Q: The target is an MGMT family protein from Desulfuromonadales: MAEKKTGLLFQCIYTLVKQIPPGYVCSYGCLAQKVGCTARTVGFALSALPARNDVPWQRIVNSRGMISPRADGGRHQLQRDLLEIEGVCFDGTNRIDLIAHGWNFP

The starting binder is a nanobody, numbered sequentially along its chain: QVQLVESGGGLVQAGGTLKLSCAASGSISSFEGMAWYRQAPGKQRELVASILFDGQTTYADSVKGRFTISKDNAENTLYLRMNSLKPEDTAVYYCKALIREGGTAFSYWGQGTQVTVSS

Backbone model:
Amino acid sequence: MAEKKTGLLFQCIYTLVKQIPPGYVCSYGCLAQKVGCTARTVGFALSALPARNDVPWQRIVNSRGMISPRADGGRHQLQRDLLEIEGVCFDGTNRIDLIAHGWNFP
Amino acid sequence: QVQLVESGGGLVQAGGTLKLSCAASGSISSFEGMAWYRQAPGKQRELVASILFDGQTTYADSVKGRFTISKDNAENTLYLRMNSLKPEDTAVYYCKALIREGGTAFSYWGQGTQVTVSS
């Protein structure tokens, strides 16, 4: 029963993440609020993705506009590289301007 | 490992058109993304346009509506069609490829091709 609810929750998270266009980002907390879960749960769902997937997980950042320091393995540098090629800019303190790049779900 | 060779630059009058090509030595269908950057004298290199593995594209505001990025997976070639060129577009244009190996992304750069737009 709990595994089924977790699987449905993860799919809801992935569906919303897929709506974020390239060049835009959303925080873990903002996504969690939209789904009705915790930011930690969003983090677990994204960590569960296989290496090659169609979910743009790179577009989820923390509320300070930074890539999470707890990103798994080499994903921290990969996330930065993917965001940069999408046109997302990092300032001198490695922060993304969430006003310029933040995604507002309709 | 992956080599990128740009071509198609040159001298063109304002309002003119150029098409840049970037030939890759590897299969571009497997790349995470490709992009065109440019660097004018005395300025930092800037992203012009990008195309991701799934075909989604992005453009710098300064080129939207004038430039079109595309790729041909069969020819392993990235393109940039530049219309309505302005003197401000004068720069060396660089091709970039982002390739994933294991959990790490690697960036490869071409040598650049000069575009000069005269008024």
């Amino acid at each position: 029963m709990a595994e089924k609810k977790t699987g449905l929750l993860f799919q809801c998270i992935y569906t919303l993440v897929k709506q974020i266009p390239p060049g835009y980002v959303c925080s873990y907390g903002c996504l969690a609020q939209k789904v009705g879960c915790t930011a930690r749960t969003v983090g677990f769902a994204l960590s569960a993705l296989p290496a090659r997937n169609d979910v743009p997980w790179q577009r989820i950042v923390n509320s300070r506009g930074m890539i999470s320091p707890r990103a798994d393995g080499g994903r921290h540098q990969l996330q930065r590289d993917l965001l940069e090629i999408e046109g997302v800019c990092f300032d001198g303190t490695n922060r993304i301007d969430l006003i310029a790049h933040g995604w507002n779900f309709p | 490992q992956v080599q990128l060779v740009e071509s198609g630059g040159g001298l063109v009058q304002a309002g003119g058109t150029l098409k840049l090509s970037c030939a890759a030595s590897g299969s571009i269908s497997s790349f995470e993304g490709m992009a065109w950057y440019r660097q004018a004298p005395g300025k930092q290199r800037e992203l012009v346009a990008s195309i991701l593995f799934d075909g989604q594209t992005t453009y710098a505001d300064s080129v939207k509506g004038r430039f079109t990025i595309s790729k041909d997976n069969a020819e392993n070639t990235l393109y940039l069609r530049m219309n309505s060129l302005k003197p401000e577009d004068t720069a060396v244009y660089y091709c970039k490829a982002l390739i994933r190996e294991g959990g790490t992304a690697f960036s490869y750069w071409g040598q650049g091709t000069q575009v000069t737009v005269s008024s």

A: All structures and binding effects here are computed predictions and should not be taken as experimental findings.

Q: The binder's Q56, in CDR2, rests against the target's P22. If you tried Q56E, what outcome would you anticipate?

A: Essentially no change in predicted binding. E56 stays against P22 and adds a salt bridge to the target's R59, whose benefit may be offset by the cost of taking both charges out of water. The starting design remains the template, meaning the best design so far.

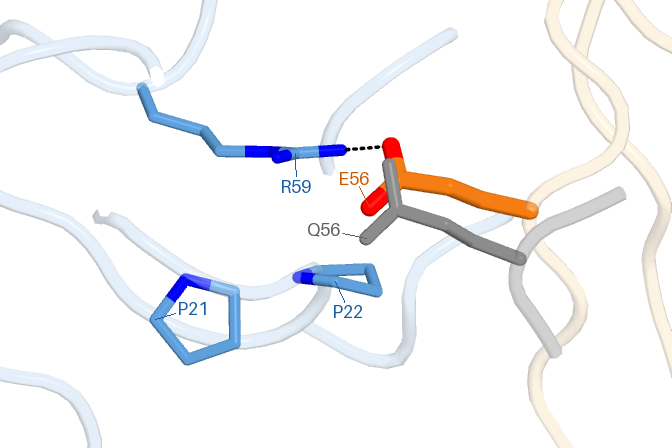
Q56E beside the target's P21, P22 and R59, with the old side chain gray, the new one orange and target residues blue. Throughout, dashed lines are the polar contacts of just the one model drawn; the description keeps to bonds found in a majority of the models.

Q: The binder's F53, also in CDR2, only grazes the target's R52 and N53. What consequence does F53M have?

A: Little or none in the prediction, so the template stays. Methionine brushes N53, while the binder's T58 and R100 lose their packing on the target's P22 and L78. This marginal contact seems to tolerate another nonpolar side chain.

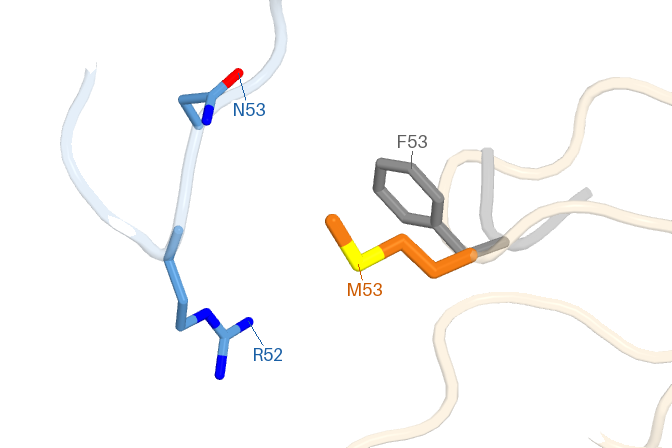
F53M with the target's R52 and N53.

Q: Quick check on F53Y, which adds a hydroxyl to that lightly touching ring: gain, loss or wash?

A: A large predicted loss. Tyrosine hydrogen-bonds to the backbone of the target's N53, but the binder's A35 comes off the target's I85. Satisfying the new polar group may shift the binder unfavorably, though that is only an inference.

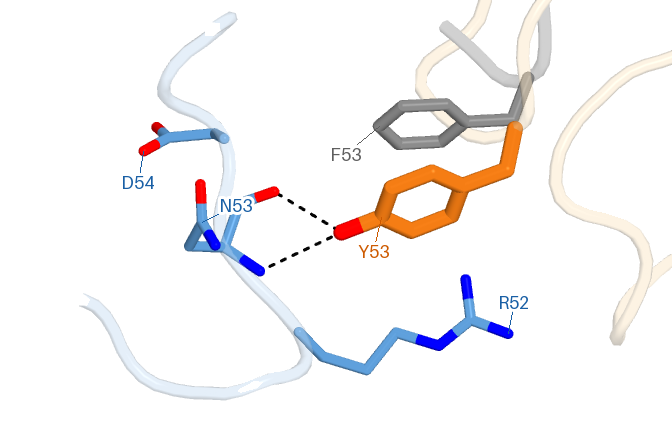
F53Y with the target's R52, N53 and D54.

Q: In CDR3, the binder's A105 lies against the target's L78 and D81. Give me a call on A105P: keep, cut or indifferent?

A: Keep; predicted binding improves, and this variant becomes the template. Proline packs against G74, Q77 and L78 of the target helix, although the binder's R100 loses its packing on L78. The compact ring probably fits the helix surface well and may stiffen the loop.

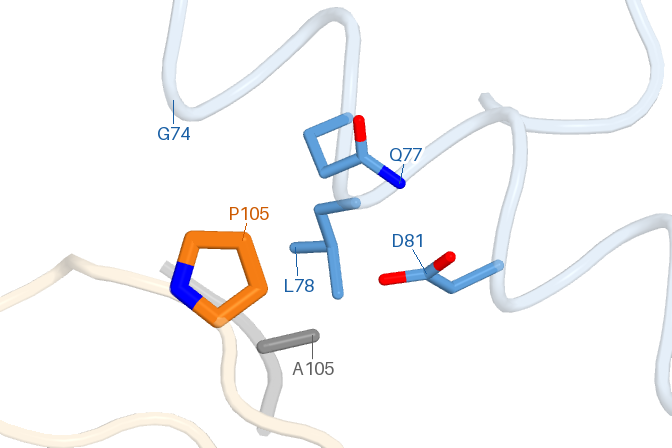
A105P with the target's G74, Q77, L78 and D81.

Q: The binder's F31, in CDR1, has no steady contact with the target. Evaluate F31L: better binder, worse or equivalent?

A: Much worse, by prediction. L31 makes a backbone hydrogen bond to the target's R52, and the binder's L98 reaches the target's I85, but the binder's L52 and T58 lose packing on I85 and P22, respectively. Phenylalanine may support the shape of CDR1 from within.

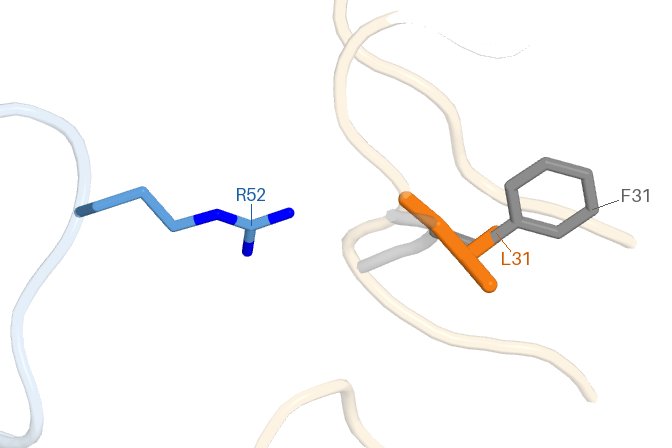
F31L with the target's R52.

Q: The template's P105 sits on the target's G74, Q77 and L78. What would you anticipate from P105N?

A: A predicted decline. Asparagine hydrogen-bonds to the backbone of G74 and still touches L78, but no longer packs on Q77. The binder's L98 gains contact with the target's I85, while its R100 comes close to the like-charged target R75. A polar amide probably suits this patch less than a small nonpolar group does.

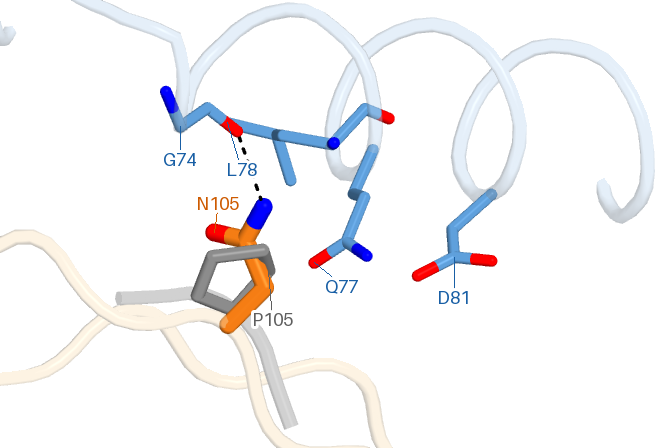
P105N with the target's G74, Q77, L78 and D81.

Q: Three binder residues meet the target's I85: A35 in CDR1 grazes it, S50 in CDR2 packs against it and hydrogen-bonds to its backbone, and K96 in CDR3 leans on it. What consequence does A35R/S50I/K96H have?

A: Predicted binding becomes far weaker, with no reliable docked arrangement from which to read contacts. Isoleucine cannot make serine's side-chain hydrogen bond, and arginine may crowd I85, but the three replacements cannot be judged separately.

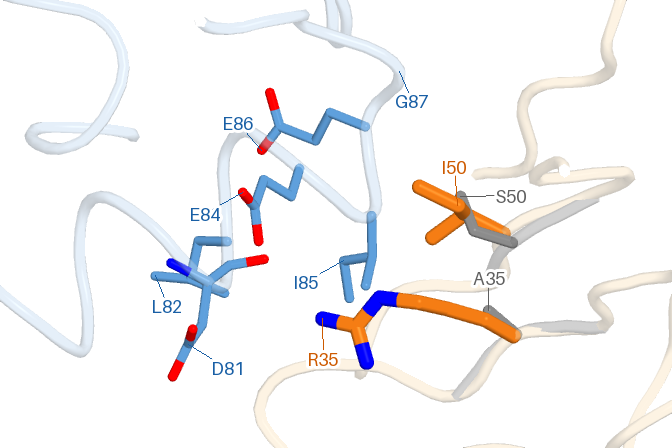
S50I and A35R laid onto the template's pose, near the target's D81, L82, I85 and E86.

Q: The binder's R100, in CDR3, makes only glancing contact with the target's A51, W57 and L78. R100Y: gain, loss or wash?

A: A predicted gain, and the new template, which now carries A105P/R100Y. Tyrosine packs against L78. Its ring likely covers the leucine better than arginine does, and it removes a positive charge from the neighborhood of the target's R75.

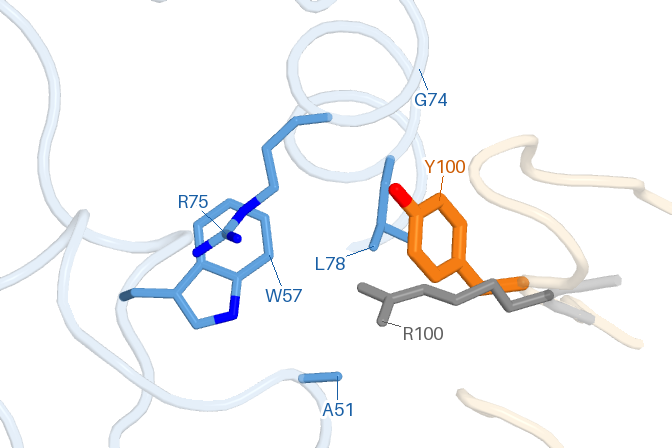
R100Y with the target's A51, W57, G74, R75 and L78.

Q: In this template, the binder's Q56 still rests on the target's P22. What is your call on Q56E here?

A: Indifferent; predicted binding is flat, and the template stays. Glutamate again keeps P22 and pairs with the target's R59. In both backgrounds, then, that salt bridge brings no clear advantage over glutamine.

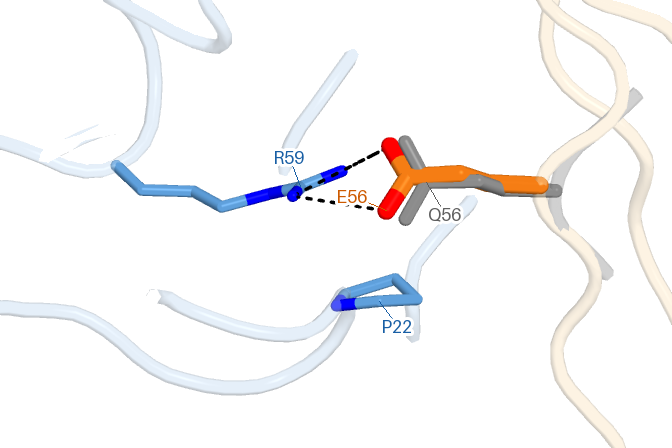
Q56E with the target's P22 and R59.

Q: In CDR2, the binder's S50 holds the target's I85, its L52 packs on I85 and E86, and its T58 touches P22 and E86. How do you rate S50D/L52E/T58P?

A: A far worse binder in the prediction, with no dependable placement on the target. Two new acids would sit near the target's E86 and nonpolar I85, and proline could distort the binder's strand. Any of these might be responsible.

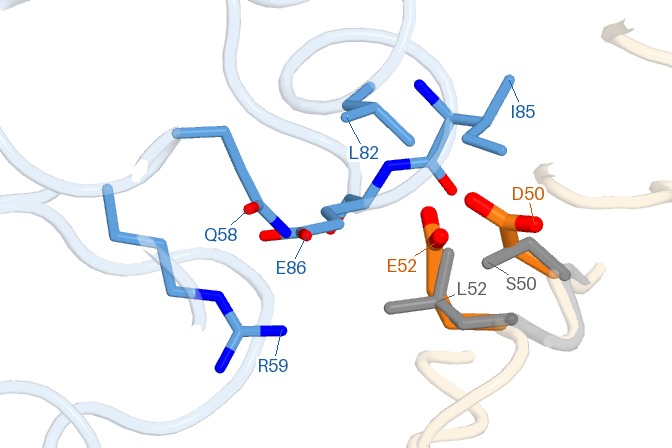
L52E and S50D laid onto the template's pose, near the target's R59, L82, I85 and E86.

Q: The binder's G33, in CDR1, skims the target's I85, S50 bonds to that residue's backbone, and Q56 lies on the target's P22. What would you expect from G33Y/S50N/Q56K?

A: A steep predicted decline, and the binding geometry is left uncertain. Tyrosine and asparagine both add bulk around I85, while lysine brings positive charge near the target's R59. Their individual effects are unknown.

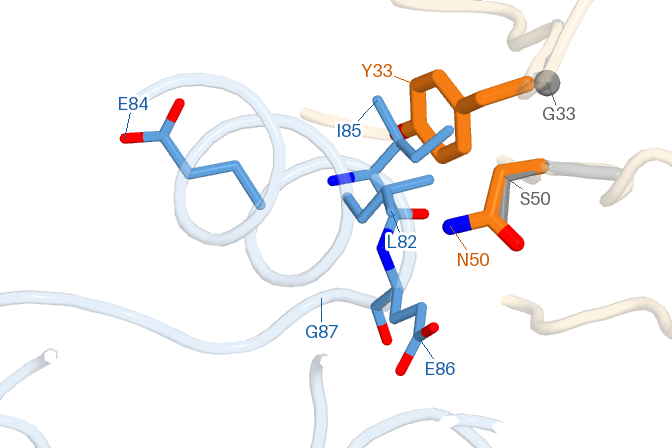
G33Y and S50N laid onto the template's pose, near the target's L82, E84, I85 and E86.

Q: The binder's G103, in CDR3, just brushes the target's G74. What does G103H do to binding?

A: It becomes much weaker in the model. Histidine likewise only brushes G74. The binder's T58 gains a hydrogen bond to the backbone of the target's I85, while its K96 loses contact with I85. These contacts do not explain so large a drop; perhaps the loop needs a backbone conformation that favors glycine.

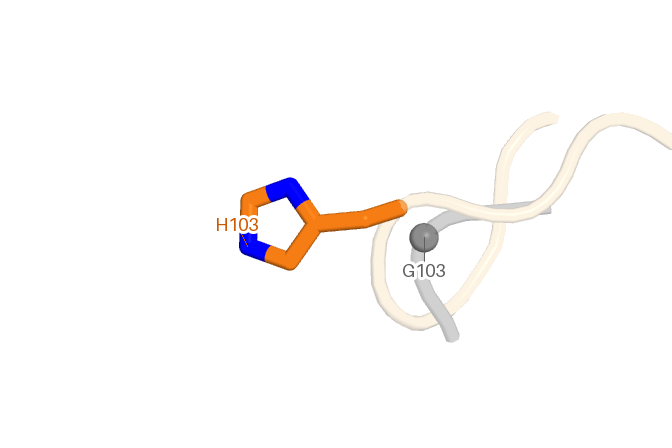
G103H, with no target residue close enough to be drawn.

Q: The binder's D54, in CDR2, has no lasting target contact. Its Q56 touches the target's P22, and its P105 covers G74, Q77 and L78. D54T/Q56E/P105A: gain, loss or wash?

A: A predicted gain, so the template now differs from the start by D54T/Q56E/R100Y. T54 has no steady contact either, E56 pairs with the target's R59, and A105 packs on Q77 and L78. The binder's framework residue Y37 gains contact with the target's I85, while its K96 loses I85 and its T58 loses P22.

The cause is unresolved. Q56E alone is neutral and proline earlier beats alanine, so D54T or the combination may matter, but no variant tests D54T alone.

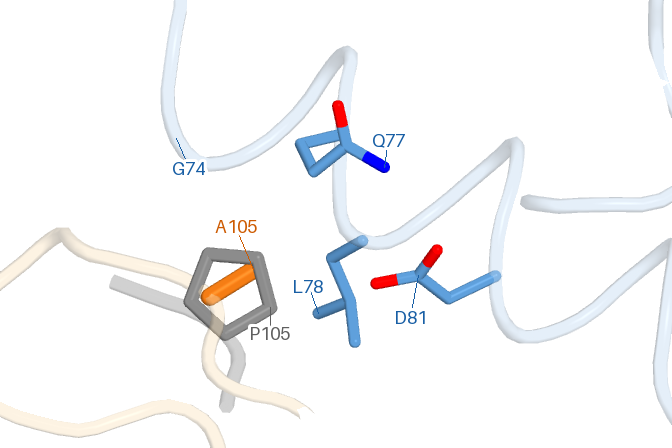
P105A with the target's G74, Q77, L78 and D81.

Q: The binder's S50 bonds to the target's I85, E56 pairs with R59, and Y100 lies across G74, R75 and L78. Keep, cut or indifferent on S50F/E56W/Y100I?

A: Cut; predicted binding worsens sharply, and no convincing complex emerges. The variant gives up a hydrogen bond, a salt bridge and the tyrosine ring together, while adding two bulky groups to CDR2, so the blame cannot be assigned.

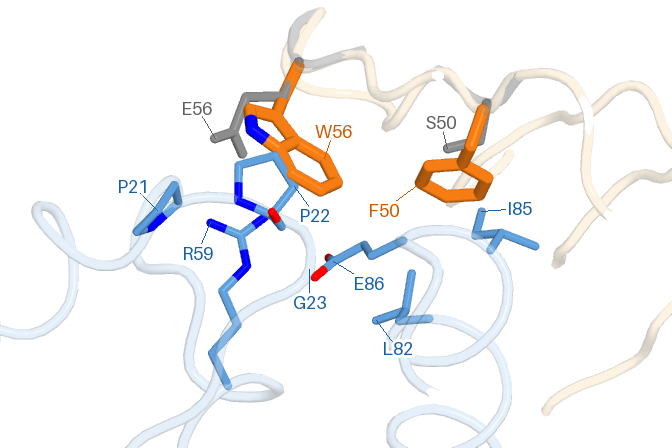
E56W and S50F laid onto the template's pose, near the target's P22, R59, I85 and E86.

Q: The binder's S30, in CDR1, makes a backbone hydrogen bond to the target's R52. Is S30Y better, worse or equivalent?

A: Equivalent, as modelled, and it is not carried forward. Y30 keeps the bond, and the binder's S29 adds another backbone bond to R52. A main-chain contact plausibly depends little on the side chain.

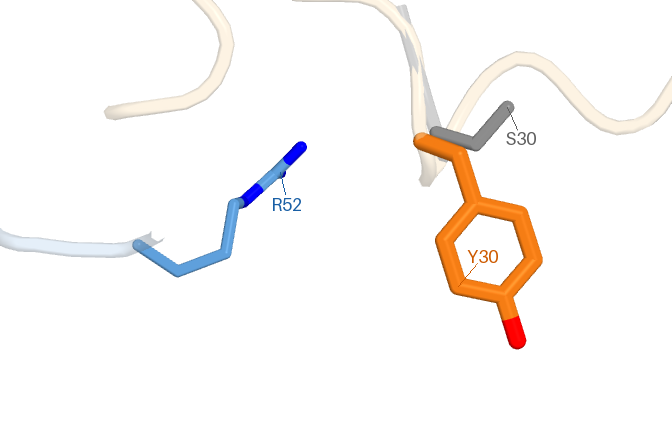
S30Y with the target's R52.

Q: The binder's F31 now grazes the target's R52, its T57 in CDR2 grazes P22, and its Y100 packs on G74, R75 and L78. What do you anticipate from F31W/T57D/Y100N?

A: A decline in predicted binding. W31 makes a backbone hydrogen bond to R52, D57 remains marginal, and N100 hardly reaches L78. The binder's T58 regains P22, but its S30 loses the bond to R52, E32 leaves L78, and Y37 leaves the target's I85. Reduced cover of L78 is a plausible cause, though the other replacements may contribute.

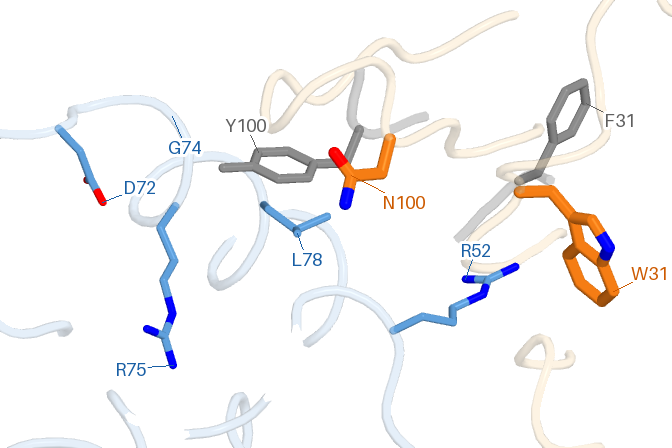
Y100N and F31W with the target's R52, G74, R75 and L78.

Q: The binder's E56 forms a salt bridge with the target's R59. What consequence does E56W have on its own?

A: Predicted binding becomes weaker. Tryptophan packs on the target's P22 in place of the bridge, and the binder's S29 gains a backbone bond to the target's R52. Since glutamine does about as well as glutamate here, the trouble may be the bulky ring more than the missing charge.

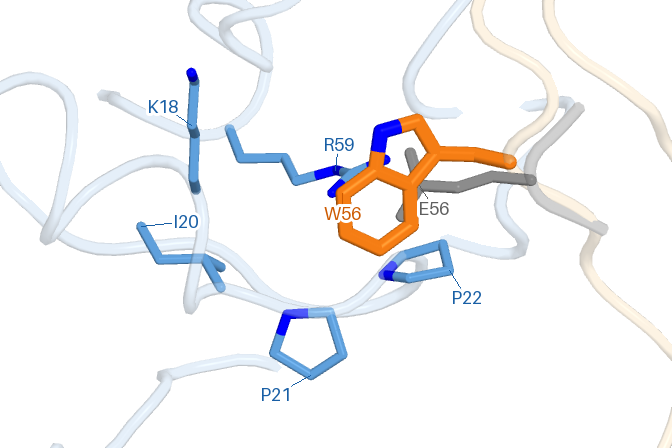
E56W with the target's K18, P21, P22 and R59.

Q: In CDR1, the binder's S29 lightly touches the target's R52, while in CDR2 S50 holds I85 and E56 pairs with R59. S29T/S50Y/E56A: gain, loss or wash?

A: A large predicted loss, without a trustworthy pose. Tyrosine may be too big beside I85, and alanine cannot pair with R59. Every variant that replaces S50 fares this way, which suggests that serine matters, although each also carries other replacements.

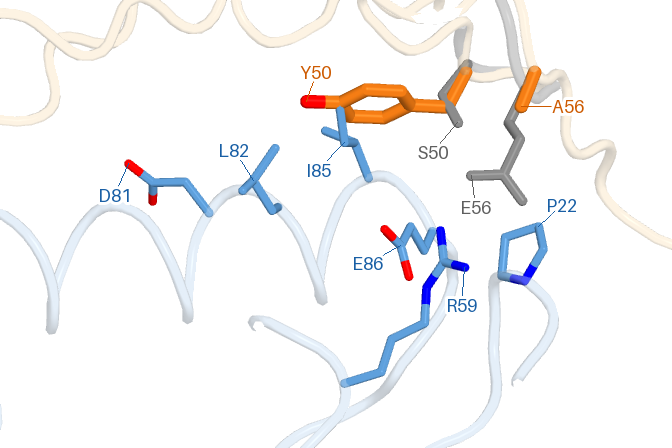
S50Y and E56A laid onto the template's pose, near the target's P22, R59, I85 and E86.

Q: Which design is best overall?

A: The template carrying D54T/Q56E/R100Y, which has a confidently modelled interface and is predicted to bind far better than the start. Its sequence is: QVQLVESGGGLVQAGGTLKLSCAASGSISSFEGMAWYRQAPGKQRELVASILFTGETTYADSVKGRFTISKDNAENTLYLRMNSLKPEDTAVYYCKALIYEGGTAFSYWGQGTQVTVSS

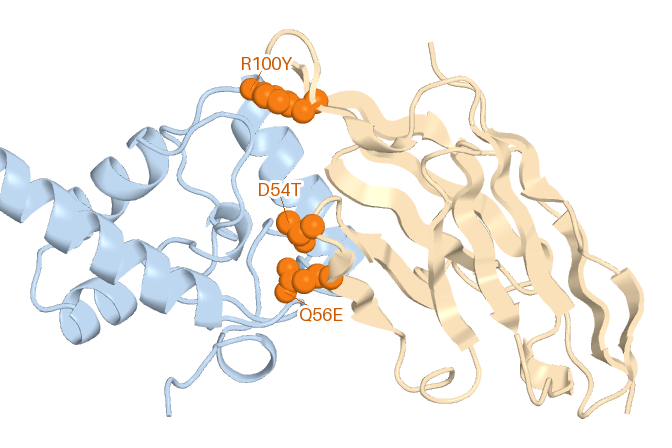
The whole final complex, with the target pale blue, the binder pale orange and the side chains that differ from the start as orange spheres.

Q: What does this target want from a binder?

A: The predictions favor close, largely nonpolar packing around the target's I85 and L78. I85 is surrounded by the binder's A35, Y37, L47, S50, L52 and L98, with the small S50 also hydrogen-bonding to its backbone. L98 extends to the target's D81 and L82, and L52 and T58 meet E86. Over L78, the favored residues are tyrosine at binder position 100 and a compact proline or alanine at 105.

Around that core, the target's R52 takes a salt bridge from the binder's E32, a backbone bond from position 30, and packing from F53, where methionine is also tolerated. Near the target's R59, glutamate or glutamine suits binder position 56.

The predictions argue against tyrosine at binder position 53, tryptophan at 56 and asparagine at 105, and, less directly, against added bulk or charge around S50. They also favor keeping the binder's F31 and G103, which may shape their loops despite scant target contact. An extra hydrogen bond or salt bridge is not enough by itself to improve predicted binding here.